Target, a bacterial Knr4/Smi1-like domain-containing protein: MFDKISLINDAAKLFLSSESEVDEAEVKLGICFPSGYREYVTRFGEGILGGTYVRIYPPHRILSGINNNEEWRQRIMQYWFWDNGRDTLSKETALESIIIGDTYDGDELIVHASHPERIHVLPRYSEDIHIAGNGLAEAMEWLCSSGVLTEAFDDRIFEPFDSRAQRS

Starting design, a 73-residue minibinder: MSALERLVAAVERAMEWALRRGERDLGAALDRFETIFFTLADWYGFRAEDRLELYEELRREYRRRFLERLARE

A model of the two together, with the target as the first chain:
């Protein structure tokens, strides 16, 4: 997966996370990030993969309060997929999870400390919680290629940006 | 390219993907457009008050394209 990623242009400035930022976030959250997360955020940094499809959060965004945000917890409690009886993940476990990314459709990638390699997707517009993969590379490939949440596509272009510097 | 220009380009690309999904219910299509727009606006760091006029403009354009597609099908 990562070897197929190309920059939107060769001169693009990357907004990389440091190894220590990743370490600090793991300590603060009490979790190990799934395999490939550290490589992704230290090699590519903050940005959007697949044109405009998926965003993986750098450590500063994970720690910015989104994972402690009551609005997010209240929103996922309202999702109708909890009522279908086919969930691969309990509501209680999901509420204890952390978000590490999203898609433009509002699908949310979450991980839980009890299964740190397993990436679940809380979908915005489908009936089932999905297991996207074990490790980030598998999960991102599933998001782009499986056809489950969106029409499958081959775009692996990374567009970097620095969300904290926008609007200066 | 400015953050605003990036947002508009990203929304235009996402609109094309959304139209290809074949949704036939206008209300559902506009609900999905709202999610797409505000998700992308957040990605590019836009504040809520700066987003509303742009949102309404692009929503009207998406609605127009959606109805045009339905009429051709």
């Amino acid at each position: 997966m990562f070897d197929k990623i190309s920059l939107i242009n060769d001169a693009a400035k990357l907004f990389l996370s440091s190894e220590s930022e990743v370490d600090e976030a793991e300590v603060k959250l009490g979790i190990c990030f799934p395999s490939g997360y550290r490589e992704y955020v230290t090699r590519f940094g903050e940005g959007i993969l697949g044109g405009t499809y998926v965003r993986i959060y750098p450590p500063h965004r994970i720690l910015s309060g989104i994972n402690n945000n009551e609005e997010w917890r209240q929103r996922i409690m309202q999702y109708w997929f909890w009522d279908n009886g086919r969930d691969t993940l309990s509501k209680e476990t999901a509420l204890e999870s952390i978000i590490i990314g999203d898609t433009y459709d509002g699908d949310e990638l979450i991980v839980h400390a009890s299964h740190p390699e397993r990436i679940h997707v809380l979908p915005r517009y489908s009936e089932d919680i999905h297991i996207a993969g074990n490790g980030l590379a598998e999960a991102m490939e599933w998001l782009c290629s499986s056809g489950v949440l969106t029409e499958a596509f081959d775009d692996r272009i990374f567009e970097p940006f620095d969300s904290r510097a926008q609007r200066s | 390219m400015s953050a605003l220009e990036r947002l508009v380009a990203a929304v235009e690309r996402a609109m094309e993907w959304a139209l290809r999904r074949g949704e036939r219910d206008l209300g559902a299509a506009l609900d999905r457009f709202e999610t797409i727009f505000f998700t992308l606006a957040d990605w590019y760091g836009f504040r809520a008050e700066d987003r509303l006029e742009l949102y309404e403009e692009l929503r009207r354009e998406y609605r127009r394209r959606f109805l045009e597609r339905l009429a051709r099908e």

The site spanned target strands carrying I48, R55 and E159 and loops carrying T52, Y104, D105, Y125 and F153. The binder met it mainly through helices 1 and 2. All structures and outcomes were computed, and none was tested by experiment. Each trial changed the best binder so far, called the incumbent, and was compared with it.

## Trial 1: A14I+G45K

In the starting binder, A14 of helix 1 lay against target Y104, and the backbone of loop residue G45 hydrogen-bonded to target R167. A14I+G45K scored below the start and was dropped. No reliable pose emerged. Crowding at position 14 or lost loop flexibility could have been responsible.

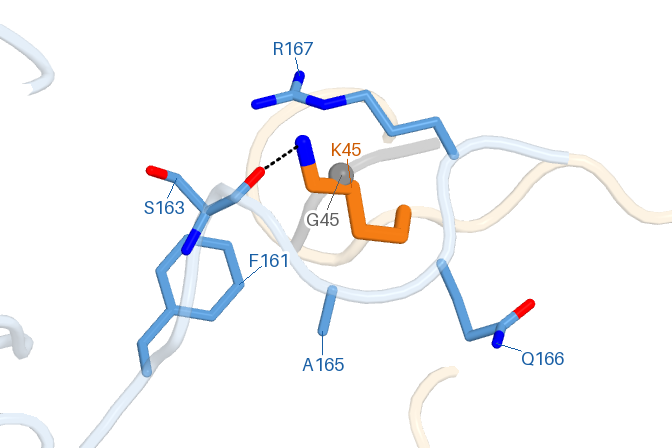
G45K near target F161, Q166 and R167, with the old residue gray, the new one orange and the target blue. In every panel, a dashed line is a polar contact in that particular model; the text counts only contacts that most of the models share.

## Trial 2: R21A+D42H

R21A+D42H replaced R21 of helix 1, paired with target D105, and D42 of helix 2, paired with target R55 and R61. Predicted affinity decreased, and the start remained the incumbent. The variant could not be placed with confidence, plausibly because it had given up complementary charges on both helices.

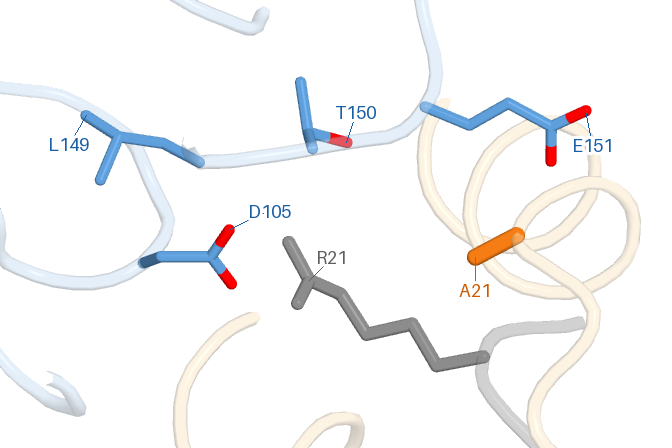
R21A beside target D105, L149, T150 and E151.

## Trial 3: W17R+D42E

Binder W17, in helix 1, rested on target Y104 and F153, while D42 formed salt bridges with target R55 and R61. W17R+D42E was predicted to bind better and became the incumbent. R17 kept the contact with target F153 and hydrogen-bonded to the backbone of target G50, and E42 retained both bridges. Elsewhere, binder R32 gained a bond to the target L149 backbone, while G45 lost its bond to target R167. Arginine may suit position 17 because its stem packs while its tip donates hydrogen bonds, though neither change was tested alone.

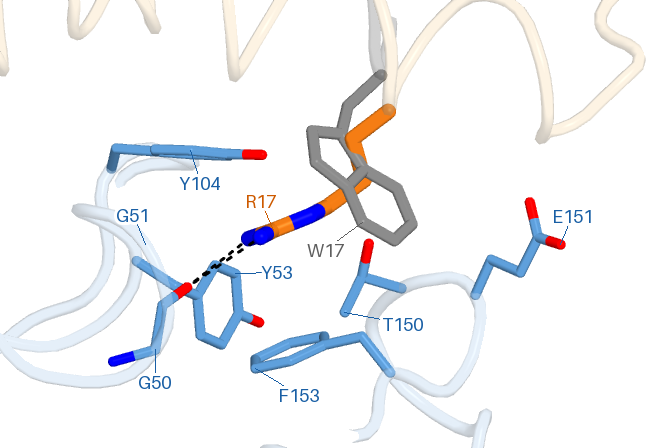
W17R among target G50, Y104, E151 and F153.

## Trial 4: A10G

A10G removed a helix 1 methyl group that touched target T52. Predicted affinity was essentially unchanged, and A10 was kept. The G10 backbone hydrogen-bonded to the same threonine, perhaps offsetting the lost packing and glycine's poor helix propensity.

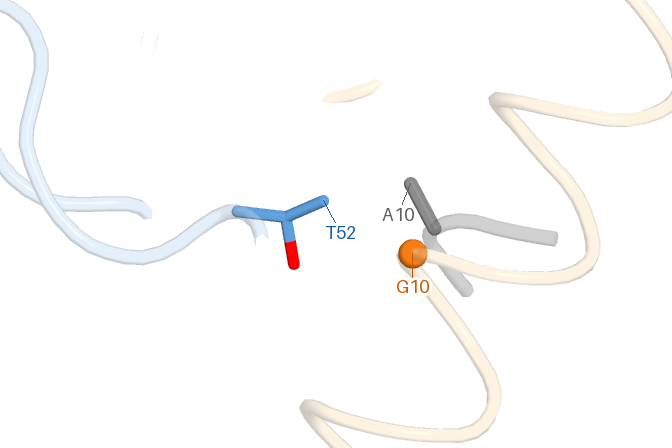
A10G next to target T52.

## Trial 5: D31I+I36D

In helix 2, D31 hydrogen-bonded to target Y125 and I36 leaned on target Y104. D31I+I36D scored far below the incumbent and was discarded. No dependable pose was obtained. Pressing a carboxylate against an aromatic ring in place of a hydrophobic group was a likely cost, but D31I may have contributed.

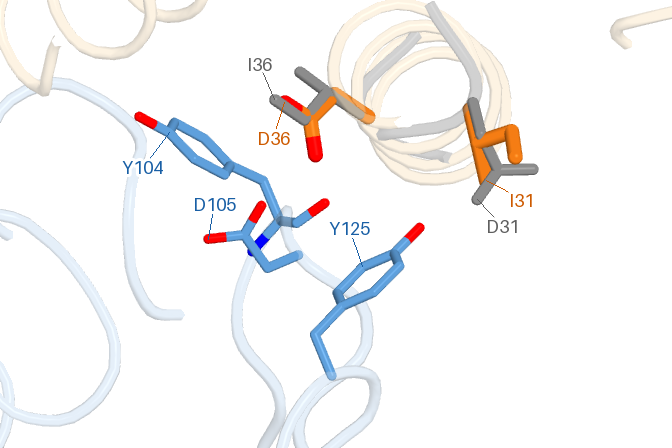
D31I+I36D laid onto the incumbent's pose, with target Y104, D105 and Y125.

## Trial 6: R6K+A14L

R6K+A14L altered helix 1, where R6 formed a salt bridge with target E159 and A14 touched target Y104. The pair was predicted to destabilize the complex and was not kept. Both new residues held those partners, but binder R17 lost target F153 and binder R32 lost its bond to target L149. Despite new contacts with target T52, the larger leucine may have shifted the helices unfavorably; the lysine's part was not separable.

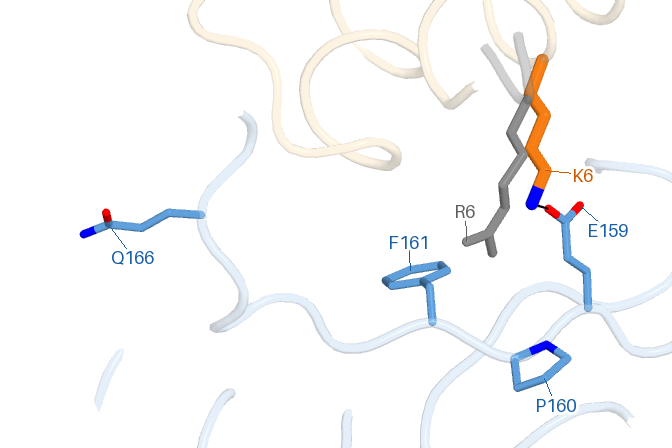
R6K near target E159, P160, F161 and Q166.

## Trial 7: R32I

Binder R32, in helix 2, paired with target D105, lay along Y125 and hydrogen-bonded to the L149 backbone. With R32I, predicted affinity decreased, so arginine stayed. I32 only grazed target D105 and Y125. A short, uncharged side chain apparently could not replace arginine's reach and polar bonds.

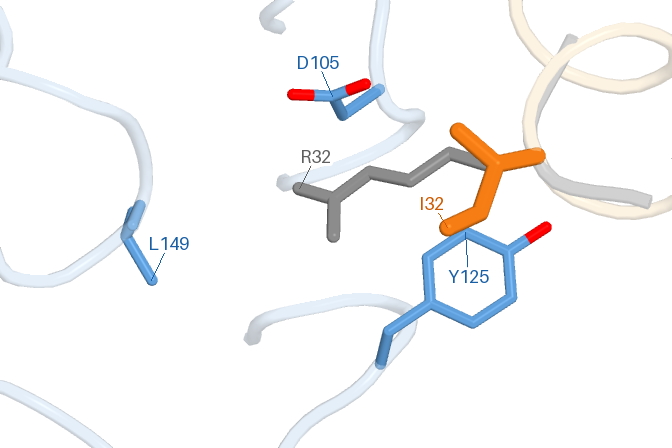
R32I with target D105, Y125 and L149.

## Trial 8: R21P+G45N

In the incumbent, R21 only brushed target T150 and E151, and G45 had marginal contact with target Q166. R21P+G45N was predicted to bind worse and was set aside. N45 lay against target R167 and bonded to it through its backbone, but P21 scarcely reached target E151, and binder R6 lost its bridge to target E159. Proline may have distorted the end of helix 1, outweighing any gain in the loop.

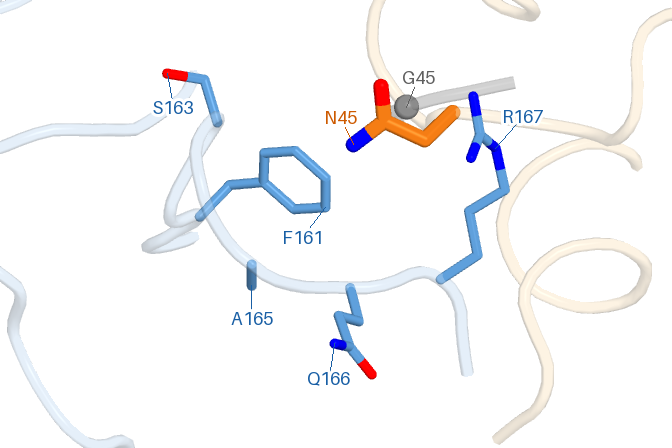
G45N beside target F161, Q166 and R167.

## Trial 9: T35A

T35A shortened a helix 2 residue that touched target D105 and hydrogen-bonded to target Y125. The variant scored below the incumbent, which stood. A35 made only glancing contact with target Y104, R124 and Y125, suggesting that threonine's hydroxyl and modest bulk helped seat the helix between these loops.

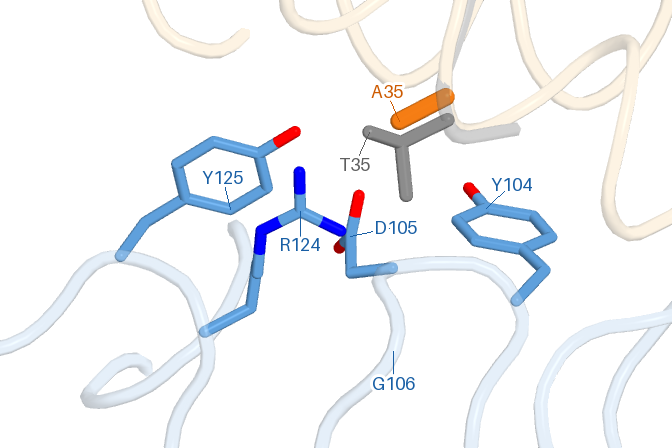
T35A among target Y104, D105, R124 and Y125.

## Trial 10: R17D+R51G

Binder R17 engaged the target G50 backbone and F153, whereas R51 of helix 3 had no persistent target partner. Predicted affinity decreased with R17D+R51G, and neither change was retained. D17 hydrogen-bonded to target Y104 instead, and binder R32 lost its bond to target L149. Aspartate cannot ordinarily donate to a backbone carbonyl, which may explain the result, although glycine could also have loosened helix 3.

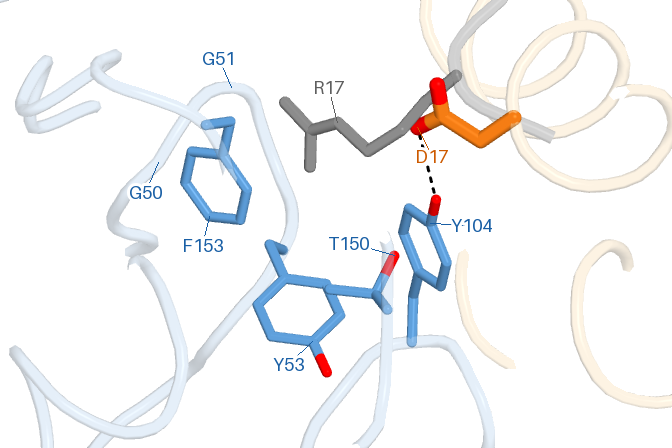
R17D near target G50, Y104 and F153.

## Trial 11: F46S

F46S replaced a loop residue that made no lasting target contact in the incumbent. The variant scored about level with it, and F46 was retained. S46 found no partner either, so this side chain appeared to matter little to the interface.

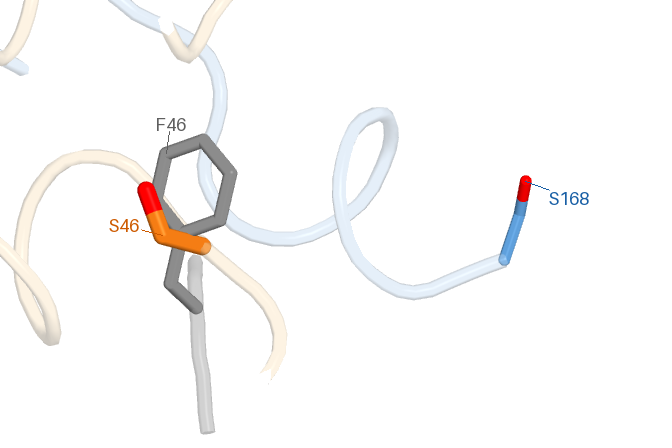
F46S with target S168.

## Trial 12: D31W

D31W put an indole in place of the helix 2 carboxylate that hydrogen-bonded to target Y125. It was predicted to bind about equally well and was not adopted. W31 packed against the same tyrosine, apparently an even trade. This tolerance pointed toward I36D as the larger liability in trial 5, without proving it.

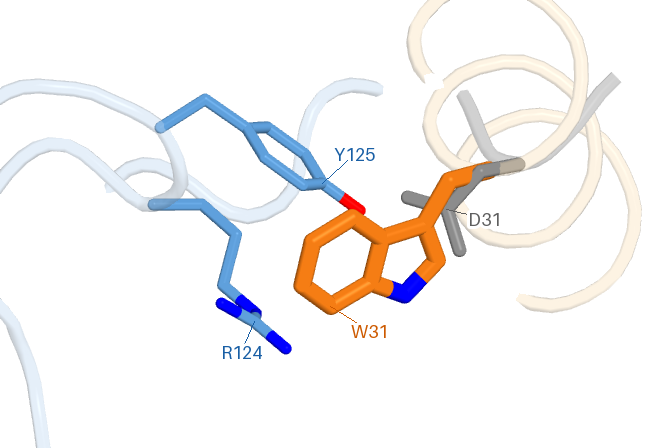
D31W beside target R124 and Y125.

## Trial 13: R17H+W43R

Binder W43, in helix 2, nestled among target I48, Y53 to R55 and D102 to Y104, while R17 met target G50 and F153. R17H+W43R was predicted to destabilize the complex severely and was rejected. Its pose was uncertain. Arginine probably filled the tryptophan's broad pocket poorly and brought positive charge near target R55, while histidine may have lacked the reach of R17.

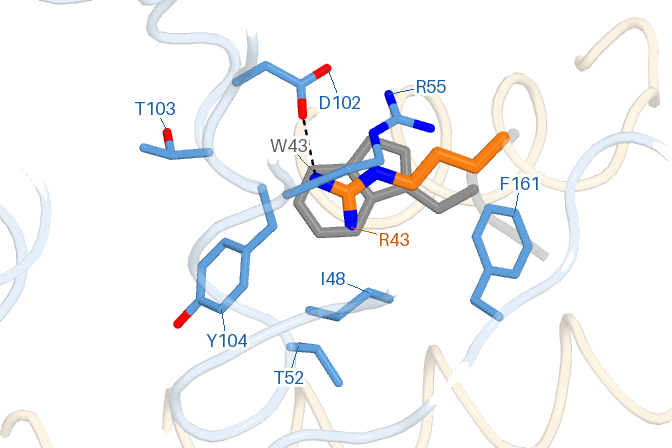
W43R among target I48, T52, R55, D102 and Y104.

## Trial 14: A18M+T39N

A18 of helix 1 had no consistent target contact, and T39 of helix 2 rested on target Y104. A18M+T39N scored above the incumbent and replaced it. N39 hydrogen-bonded to the target Y104 backbone, while M18 remained without a target partner. Binder R21 gained bonds to the backbones of target G147, V148 and T150, although W43 lost touch with target V54 and D102. The added hydrogen bonds probably helped, but an indirect effect of methionine could not be separated from that of asparagine.

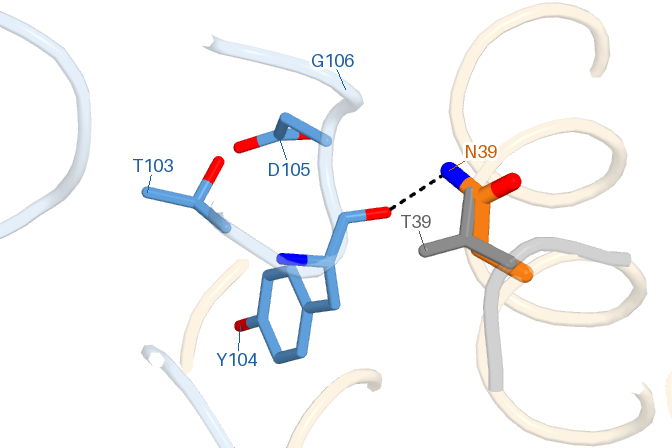
T39N alongside target T103, Y104, D105 and G106.

## Trial 15: R17L+E23P

R17L+E23P replaced the arginine that engaged target G50 and F153, together with a loop glutamate that had no regular target partner. Predicted affinity decreased sharply, and the incumbent stood. L17 merely skimmed target Y104, and gains elsewhere, including a bridge from binder E42 to target R61, did not compensate. Loss of the arginine's contacts was a likely cause, possibly compounded by proline constraining the loop.

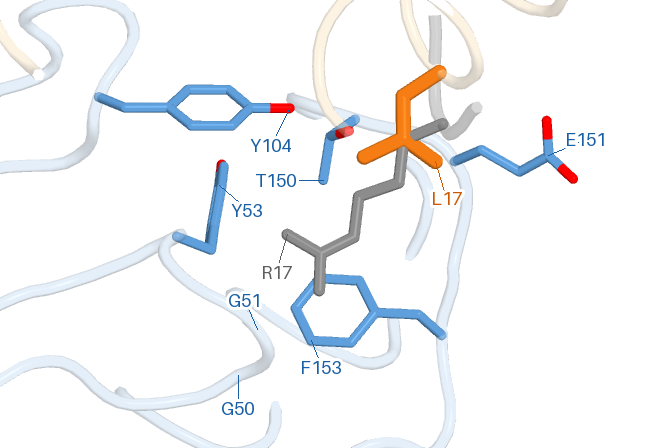
R17L near target G50, Y104 and F153.

## Trial 16: L40I

L40I moved the branch point of a helix 2 side chain that lay against target Y104. The change was predicted to stabilize the complex and was carried forward. I40 touched both target Y104 and T52. That threonine also gained hydrogen bonds from binder R13 and Y44 and packing from W43, suggesting that the new shape let both helices settle around it.

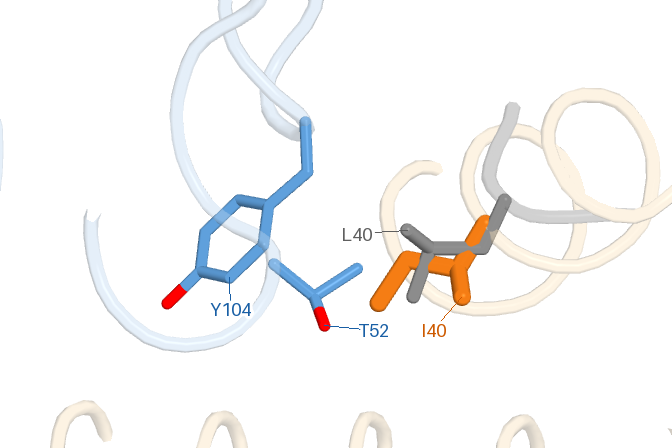
L40I with target T52 and Y104.

## Trial 17: A14L

A14L, now made alone, enlarged the helix 1 alanine facing target Y104. The variant was predicted to bind far worse, and A14 stayed. L14 still touched the tyrosine, but binder R13 lost its hold on target G51, and R21 lost its bond to the target G147 backbone while gaining one to T150. The extra bulk probably wedged helix 1 away, consistent with trials 1 and 6.

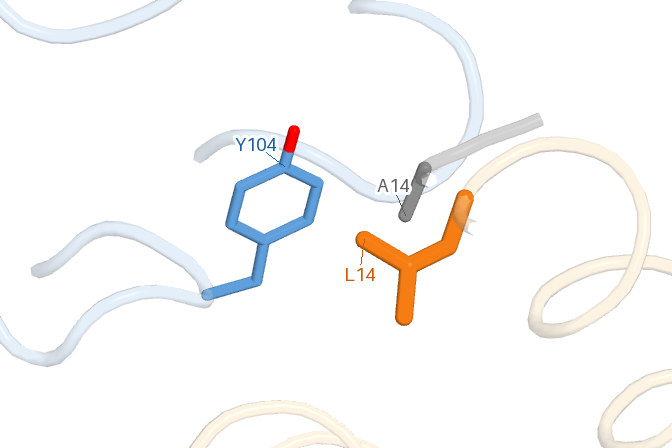
A14L next to target Y104.

## The resulting design

The best design came from trial 16. It carried W17R+A18M+T39N+L40I+D42E, scored far above the start and had a confidently predicted interface.

Final sequence: MSALERLVAAVERAMERMLRRGERDLGAALDRFETIFFNIAEWYGFRAEDRLELYEELRREYRRRFLERLARE

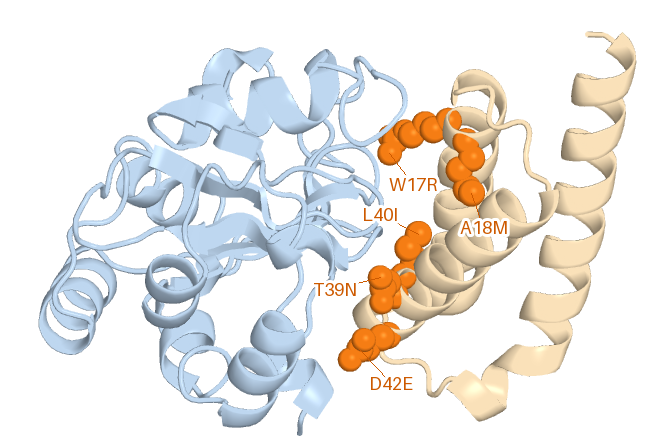
The final complex, with the target pale blue, the binder pale orange and side chains that differ from the start as orange spheres.

The predictions favored a binder that closely surrounds target Y104 and T52, with a small residue at 14, hydrophobic packing at 36, isoleucine at 40 and tryptophan at 43. Around this core they favored long hydrogen-bond donors: R17 for the target G50 backbone, and R32 for target D105 and the L149 backbone. Binder R13 and R21 also bonded to target backbone, while R6 and Y44 held target E159. Shorter polar residues suited the middle of helix 2, with T35 bonding to target Y125 and N39 to the Y104 backbone. The preferences at binder positions 17, 36, 39 and 43 rested on paired changes and were less certain.

Binder positions 10, 31 and 46 each tolerated a substitution without predicted gain. The predictions argued against bulk at 14 and against removing the polar groups at 32 or 35. More tentatively, they disfavored charge at 36 or 43, shorter replacements for R17, and alanine or proline at 21.